User: How can a small helical protein grip a surface where exposed hydrophobic side chains lie beside acidic ones? The target is an Lrp/AsnC family transcriptional regulator from Trinickia, possibly just one domain of it.

Target sequence: MRRVILDTKDVQILDALQKDGRLTNAELAQSLGMSPSPCWRRVQRLEQIGVIRGYHADVDRQRVGLGVLAFVRASIDSFSEVEASRFAERIQGFEHVVACYQVAGEVDYLLQIVAADLDSYESTVVDLRRIPGIRSMHTMFVLNEIKSPAGLPVRPTLEDEA

Starting 88-residue minibinder: SAEEEMARYTPEEQELMEEIRAILRSGLPVDELAAAVKEALAEAGVTSPVGVLKILLMLYLIMMEDPDADPERRRVLKDLADDVRRRQ

Co-folded model of the target and the binder:
């Protein structure tokens, strides 16, 4: 996807909505010193061009009983495009794998796993090890979340970038 | 490996982990192991939840990779770690 052009008002809208996605158009417009109709059109454009991908509840994993958070570094025997596609398809079926990134470096994939307890975590890892081609997996348990995801630091497009 | 990652811990933490491993390999009844592990942590001054989890989860990972590890003794670490985490 290509970078889009964002002005100062677009960035202010994105900042506000990243903090509170339940703002009404009236509340958003008022907070930005904008008329409601122009504000609504900007939000609609940001949605239509895909800058705003959607709105979701931000769920506290500990309060819903998913107290174990781990990152798994995984290496596979083969790095062909076919093997990567098959791995990616298989990962979609693991509901407790909440993120998976193909990475550069000493390992091929970084998985983010949540579980209710260590028994559930073990079960997930056992099932993951059955994916063909996995050479190694190394768990890193999260001891403490120092900084939680807080949205993206969006800036207006500079003139020389446009 | 988990065993190799242990080397990144402080000498004091490594000594504590070896002490707990010795407790887990001892002749103590399984139902007494949790109390003995808790006592070793407390005597070493490891009292914060993060500090306790750091020790317990590293040992758990080591035992997960050991094919000769006794599943019941590994469960002691698992249950202790789950209990500490739930109290946070």
């Amino acid at each position: 996807m290509r970078r889009v052009i964002l002005d100062t008002k677009d960035v202010q809208i994105l900042d506000a909505l990243q903090k509170d996605g339940r703002l009404t158009n009236a509340e958003l417009a008022q907070s930005l010193g904008m008329s409601p109709s122009p504000c609504w059109r900007r939000v609609q454009r940001l949605e239509q061009i895909g800058v705003i991908r959607g709105y979701h509840a931000d769920v506290d994993r500990q309060r819903v009983g998913l107290g174990v958070l781990a990152f798994v570094r995984a290496s596979i025997d083969s790095f062909s495009e076919v093997e990567a596609s098959r791995f990616a398809e298989r990962i979609q079926g693991f509901e407790h794998v909440v993120a998976c990134y193909q990475v550069a470096g000493e390992v091929d994939y970084l998985l983010q796993i949540v579980a209710a307890d260590l028994d559930s975590y073990e079960s997930t890892v056992v099932d993951l090890r059955r994916i063909p081609g996995i050479r190694s997996m190394h768990t890193m348990f999260v001891l403490n979340e120092i900084k939680s995801p807080a949205g993206l630091p969006v800036r207006p497009t500079l003139e020389d970038e446009a | 490996s988990a065993e190799e990652e242990m080397a990144r811990y402080t000498p004091e933490e490594q000594e504590l982990m070896e002490e707990i491993r010795a407790i887990l390999r001892s002749g103590l009844p399984v139902d007494e192991l949790a109390a003995a592990v808790k006592e070793a942590l407390a005597e070493a001054g490891v009292t914060s939840p993060v500090g306790v989890l750091k020790i317990l989860l590293m040992l758990y990972l080591i035992m997960m990779e050991d094919p000769d590890a006794d599943p019941e003794r590994r469960r002691v670490l698992k249950d202790l770690a789950d209990d500490v985490r739930r109290r946070q």

Model: It has to cover the nonpolar groups without stranding the charges. Binder helices 4 and 5 face the target's Leu118, Phe141 and Leu143, along with Asp117, Asp119 and Glu122. Gly67, Val68 and residues numbered above 100 are the target's; all others named are the binder's. Every structure and outcome here is computed, not measured.

User: The starting design is our first reference. Leu53 grazes Leu143, Tyr60 lies on Phe141 and hydrogen-bonds to Glu122, and Asp82 meets Asp117 and the Leu118 backbone. How would L53F+Y60R+D82K change engagement?

Model: It is predicted to weaken engagement greatly, and the candidate has no reliable placement. Adding positive charge near an acidic patch is apparently not enough, though no single substitution can be blamed.

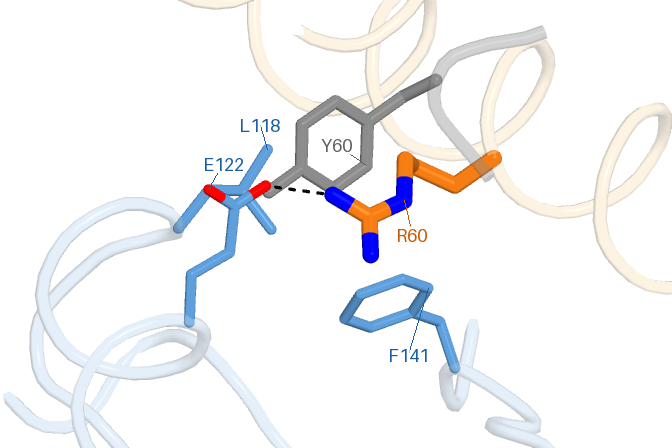
Y60R near Leu118, Glu122 and Phe141, with the old side chain gray, the new one orange and target residues blue. In every panel, a dashed line is a polar contact in that particular model; a bond that most other predictions lack is treated as absent in the text.

User: Besides Tyr60, take Arg74, salt-bridged to Glu122, and Arg85, resting against Gly67 and Val68. Report the expected outcome of Y60N+R74E+R85E.

Model: Likely impaired relative to the reference. Asn60 touches Leu118 but gives up Phe141 and Glu122, Glu74 sits near Glu122, and Glu85 only brushes Gly67. Lost packing and charge repulsion probably both contribute.

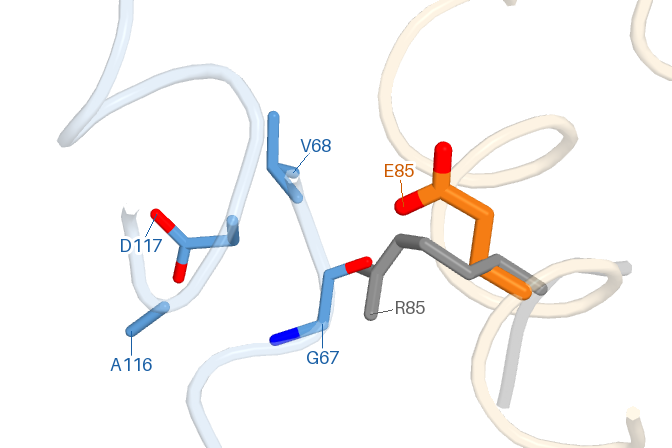
R85E beside Gly67, Val68, Ala116 and Asp117.

User: Lys54 leans on Leu143, while Lys78 covers Leu118 and pairs with Asp119 and Glu122. True or false: K54W+Y60R+K78A would favor binding.

Model: False; it is predicted to disfavor binding strongly, with no dependable pose. Alanine cannot supply lysine's long nonpolar stem or its charge, a plausible cost alongside the lost ring at 60.

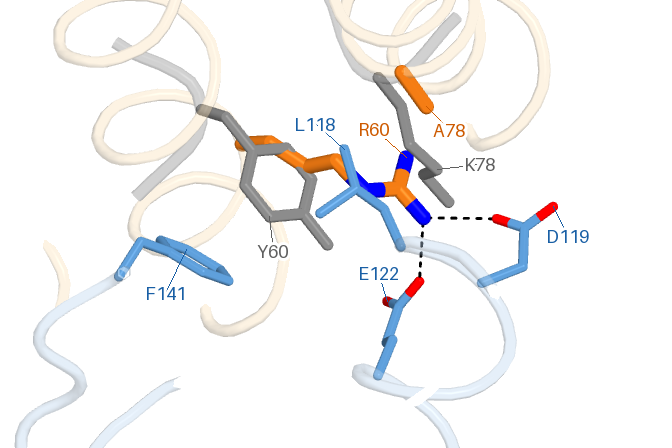
Y60R and K78A near Leu118, Asp119, Glu122 and Phe141.

User: Leu57 contacts Leu118 and Phe141, next to Tyr60. How would L57H+Y60L change engagement?

Model: It weakens predicted engagement, and the docking is uncertain. Histidine may be too polar for this hydrophobic spot, and leucine lacks tyrosine's flat face.

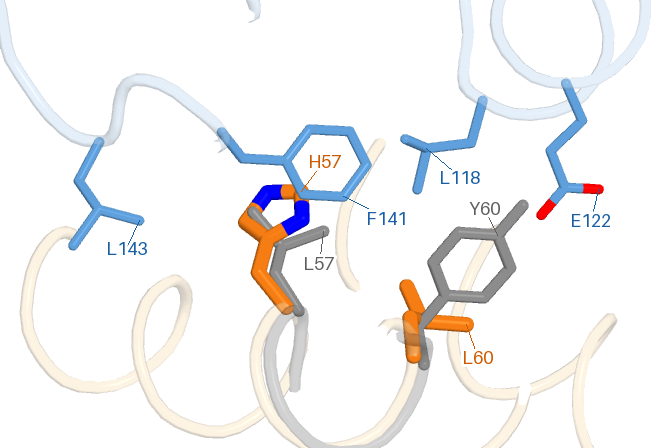
L57H and Y60L near Leu118, Glu122, Phe141 and Leu143.

User: Give the expected outcome of L57Y+R74F, replacing that same leucine and the arginine paired with Glu122.

Model: Likely improved, and this candidate becomes the reference. Tyr57 keeps Leu118 and Phe141 and also reaches Leu143, while Phe74 just skims Glu122. Nearby, Tyr60 gains Leu118, and Arg85 trades Val68 for a hydrogen bond to the Val142 backbone. Wider hydrophobic coverage may outweigh the lost salt bridge.

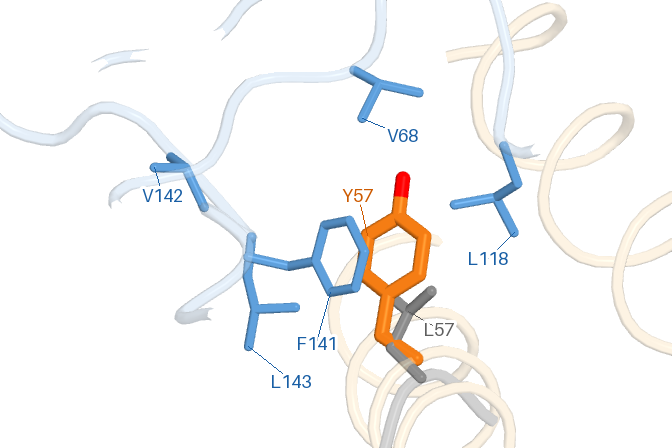
L57Y among Leu118, Phe141, Val142 and Leu143.

User: Tyr60 now lies against Leu118 and Phe141, and Leu53 still grazes Leu143. True or false: L53F+Y60Q would favor binding.

Model: False; predicted binding is far poorer, and no convincing complex emerges. Glutamine removes an aromatic surface, and phenylalanine may crowd position 53; the two effects cannot be separated.

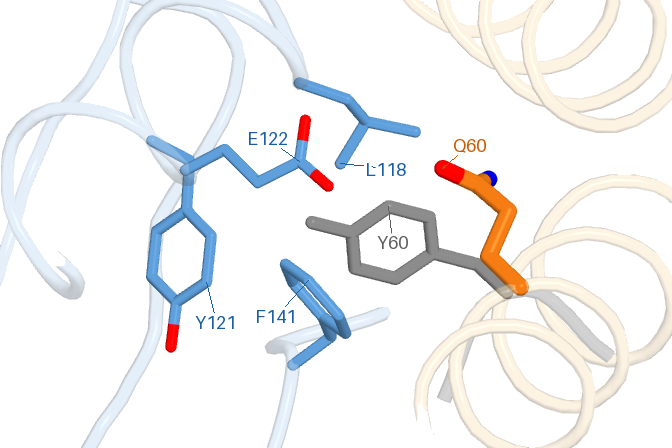
Y60Q, overlaid on the earlier design's pose, near Leu118, Tyr121, Glu122 and Phe141.

User: At those same positions, how would L53M+Y60H change engagement?

Model: It is expected to weaken it. Met53 stays marginal, while His60 keeps Leu118 and Phe141 and hydrogen-bonds to Glu122. Arg85 loses its backbone hydrogen bonds to Val142 and Leu143. A smaller, more polar ring may cover the patch less well.

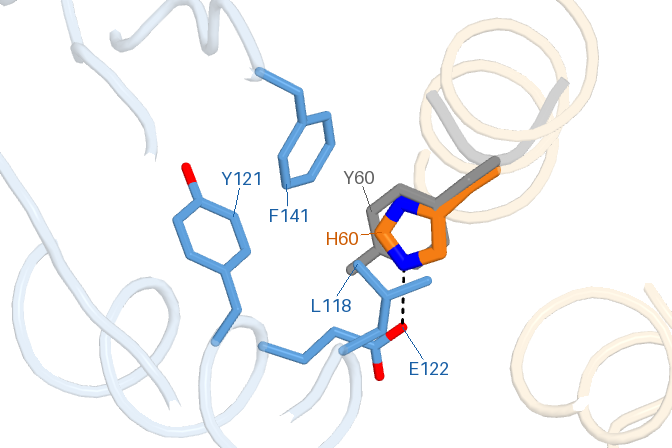
Y60H with Leu118, Tyr121, Glu122 and Phe141.

User: Leu61 rests on Thr139 and Phe141, Met64 on Glu122, and Asp82 bonds to the Leu118 backbone close to the like-charged Asp117. Report the expected outcome of L61Q+M64R+D82N.

Model: Likely impaired. Gln61 adds a hydrogen bond to the Thr139 backbone, and Asn82 keeps its own without the repulsion. But Arg64 approaches the positive Arg129, which, with a polar group against Phe141, may outweigh those gains.

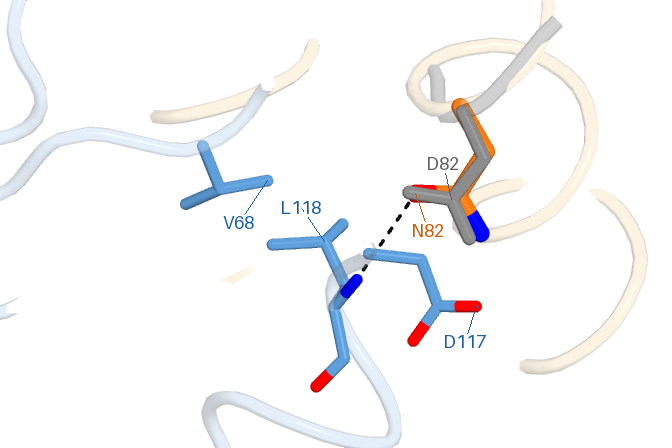
D82N beside Val68, Asp117 and Leu118.

User: Tyr60 covers Leu118 and Phe141, Met64 touches Glu122, and Arg75 pairs with Asp119. True or false: Y60F+M64L+R75Q would favor binding.

Model: True, as predicted, so this is the new reference. Phe60 extends to Tyr121, Leu64 stays against Glu122, and Gln75 hydrogen-bonds to Asp119. Arg85 shifts toward Val68 and the Ala116 backbone, and Asp79 ends up near Asp119. A fully nonpolar ring may seat better, though it shares the credit.

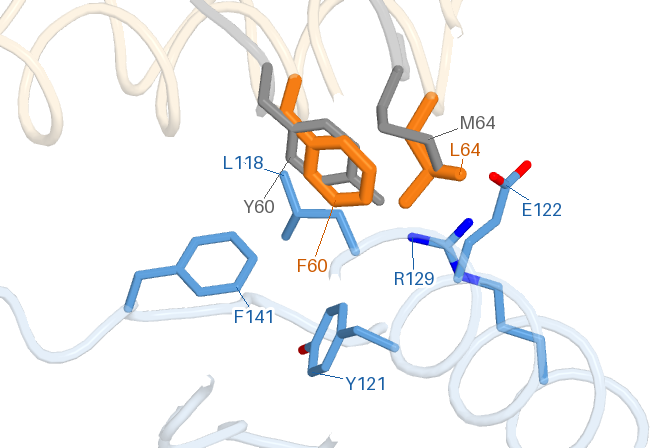
Y60F and M64L near Leu118, Tyr121, Glu122 and Phe141.

User: Ala7 makes no lasting target contact, while Asp79 and Asp82 lie near Asp119 and Asp117 respectively. How would A7K+D79N+D82N change engagement?

Model: It leaves predicted engagement about unchanged, so the reference stays. Lys7 and Asn79 are out of contact, and Asn82 adds a hydrogen bond to Asp119. Arg85 loses Val68 and Ala116, perhaps offsetting the relief from repulsion.

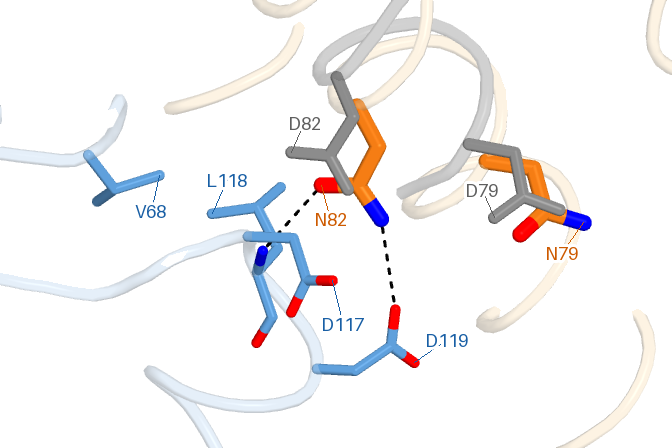
D79N and D82N near Asp117, Leu118 and Asp119.

User: Arg25 is off the interface, Asp82 still neighbors Asp117, and Arg85 touches Gly67, Val68 and the Ala116 backbone. What is the expected outcome of R25K+D82N+R85V?

Model: Likely improved, and all three carry forward into the reference. Lys25 stays out of contact, Asn82 hydrogen-bonds to Asp119 and the Leu118 backbone, and Val85 sits against Gly67 and Val68. Since D82N brought no net gain in other company, compact hydrophobic packing at 85 may matter, but it is not isolated.

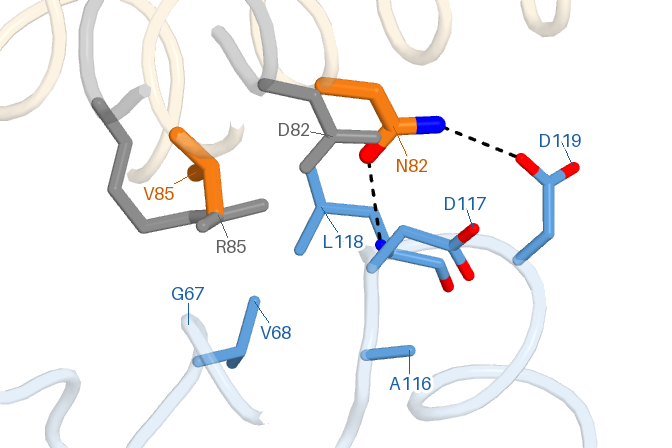
D82N and R85V with Gly67, Val68, Asp117, Leu118 and Asp119.

User: Lys78 bridges Asp119 and Glu122, Ala81 brushes Leu118, and Asn82 bonds to Leu118 and Asp119. True or false: K78N+A81S+N82F would favor binding.

Model: False; the prediction is much worse. Asn78 takes over those hydrogen bonds, but the salt bridges disappear. Ser81 and Phe82 hardly reach the target, and Phe60 loses Tyr121 and Glu122. Hydrogen bonds alone seem a poor replacement for the lysine and asparagine together.

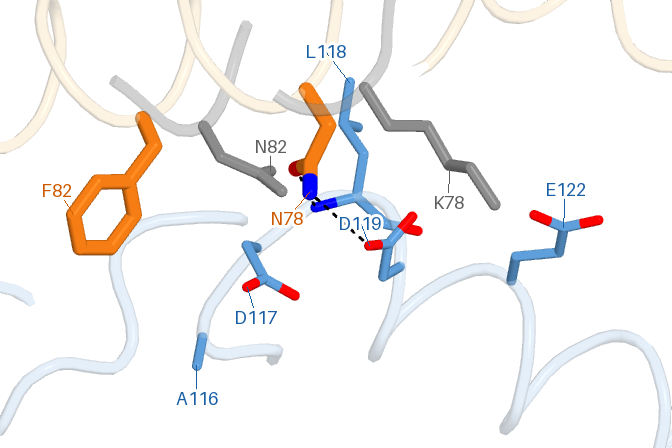
K78N and N82F near Asp117, Leu118, Asp119 and Glu122.

User: Ala22, Lys38 and Asp83 have no persistent target contacts. How would A22G+K38E+D83E change engagement?

Model: It leaves modelled engagement much the same and is not kept. The replacements also stay clear of the target, which probably explains why even a charge reversal matters little.

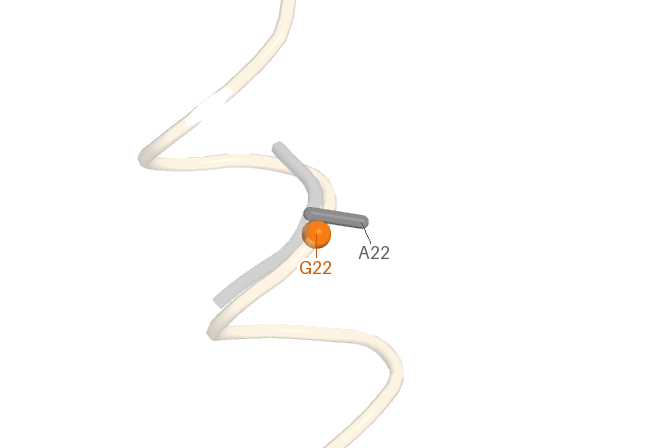
A22G, with no target residue close enough to draw.

User: Glu5 and Asp31, in helices 1 and 3, also lack regular contact. Report the expected outcome of E5D+D31E.

Model: Likely comparable, and the reference stands. Both substitutions preserve charge, and neither side chain engages the target.

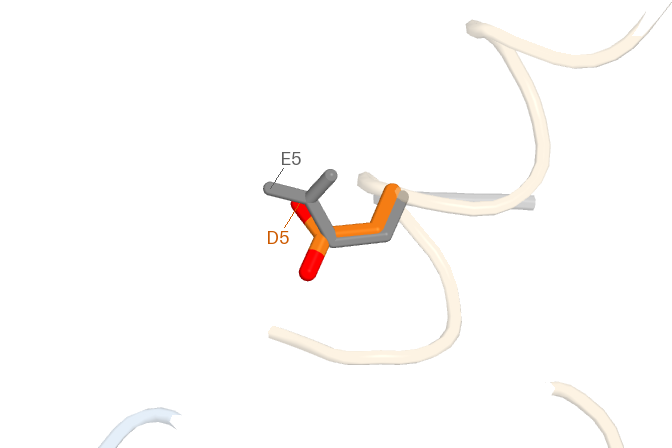
E5D, with no target residue within drawing range.

User: Leu53 grazes Leu143, Phe74 now rests on Glu122, and Arg86 skims Asp117. True or false: L53M+F74R+R86Q would favor binding.

Model: False; it is expected to disfavor binding. Arg74 restores the salt bridge to Glu122, yet Phe60 loses Tyr121 and Glu122. Met53 remains peripheral and Gln86 disengages. Phe74 may help position Phe60, although the other substitutions cloud that inference.

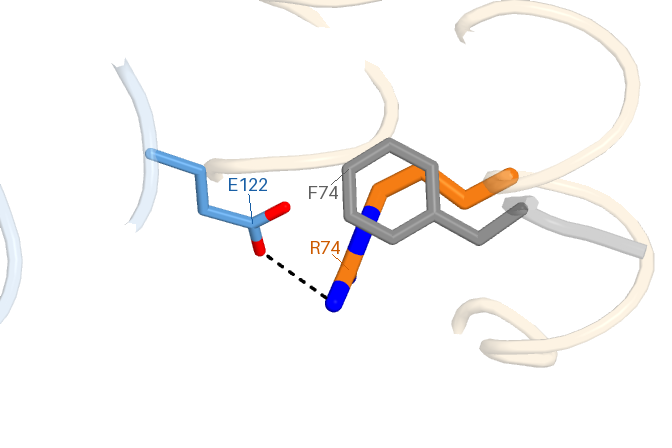
F74R beside Glu122.

User: Tyr57 spans Leu118, Phe141 and Leu143, and Gln75 hydrogen-bonds to Asp119. How would Y57F+Q75M change engagement?

Model: It sharply weakens predicted engagement. Phe57 keeps the same partners, but Met75 leaves Asp119, Lys78 slips off Leu118, and Phe60 off Glu122. Losing a polar anchor may loosen helix 5; the contacts do not reveal whether the tyrosine hydroxyl matters too.

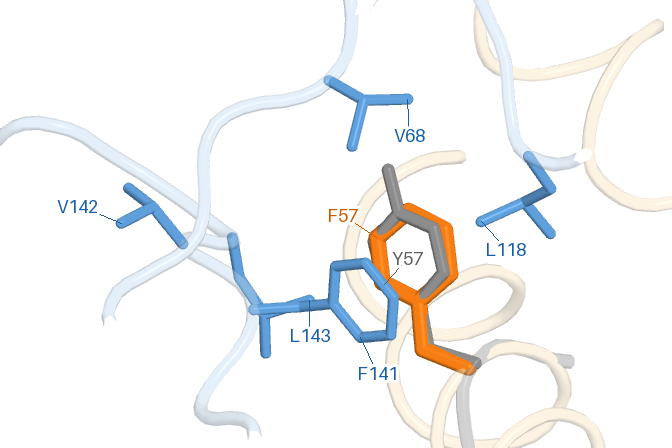
Y57F among Leu118, Phe141, Val142 and Leu143.

User: Tyr57 covers that hydrophobic patch, Leu64 touches Glu122, and Asn82 bonds to Leu118 and Asp119. Report the expected outcome of Y57E+L64W+N82Y.

Model: Likely severely impaired, with no trustworthy binding arrangement. Glutamate would put a charge against nonpolar residues, and the bulky rings may not fit at 64 and 82.

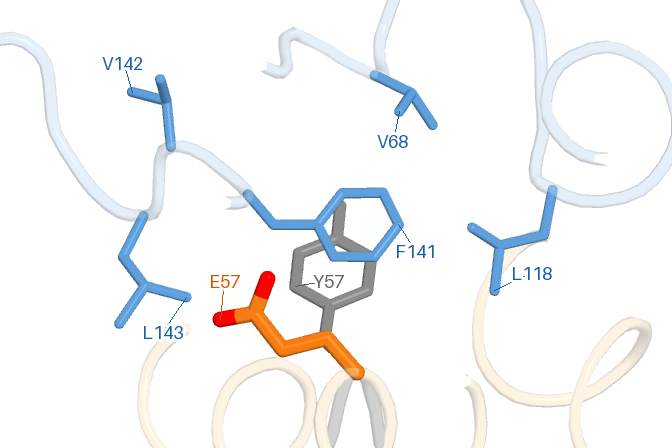
Y57E, overlaid on the earlier design's pose, near Leu118, Phe141 and Leu143.

User: Which design is best overall?

Model: The one carrying R25K+L57Y+Y60F+M64L+R74F+R75Q+D82N+R85V. It is predicted to bind far better than the start, with a confidently modelled interface.

Final sequence: SAEEEMARYTPEEQELMEEIRAILKSGLPVDELAAAVKEALAEAGVTSPVGVLKILYMLFLIMLEDPDADPERFQVLKDLANDVVRRQ

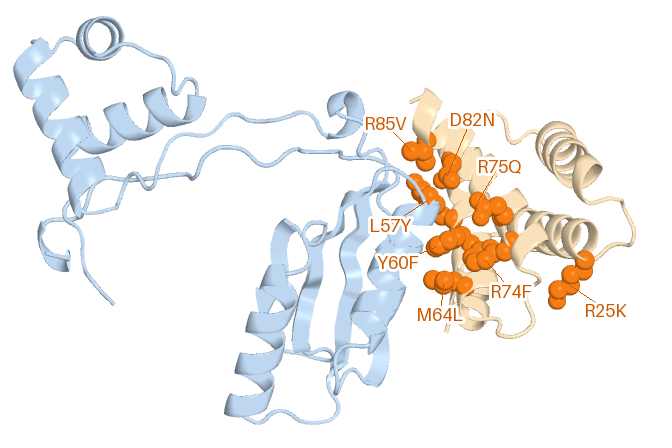
The final complex, with the target pale blue, the binder pale orange and side chains that differ from the start as orange spheres.

User: What does this target want from a binder?

Model: The predictions favor a hydrophobic center on helix 4: Tyr57 across Leu118, Phe141 and Leu143, Phe60 against Leu118, Tyr121 and Phe141, and Leu61 on Thr139 and Phe141. Around it, Lys54 leans on Leu143, nonpolar Leu64 and Phe74 flank Glu122, and compact Val85 covers Gly67 and Val68. The acidic edge suits Lys78, paired with Asp119 and Glu122, and neutral hydrogen-bonding amides at 75 and 82.

They disfavor charged or strongly polar replacements at 57, 60 and 61, large rings at 53 and 82, shortening Lys78, and placing like charges near Glu122 or Arg129. An extra salt bridge or hydrogen bond does not guarantee a gain, and changes away from the interface do little. Because the substitutions come in groups, each single-position preference remains an inference.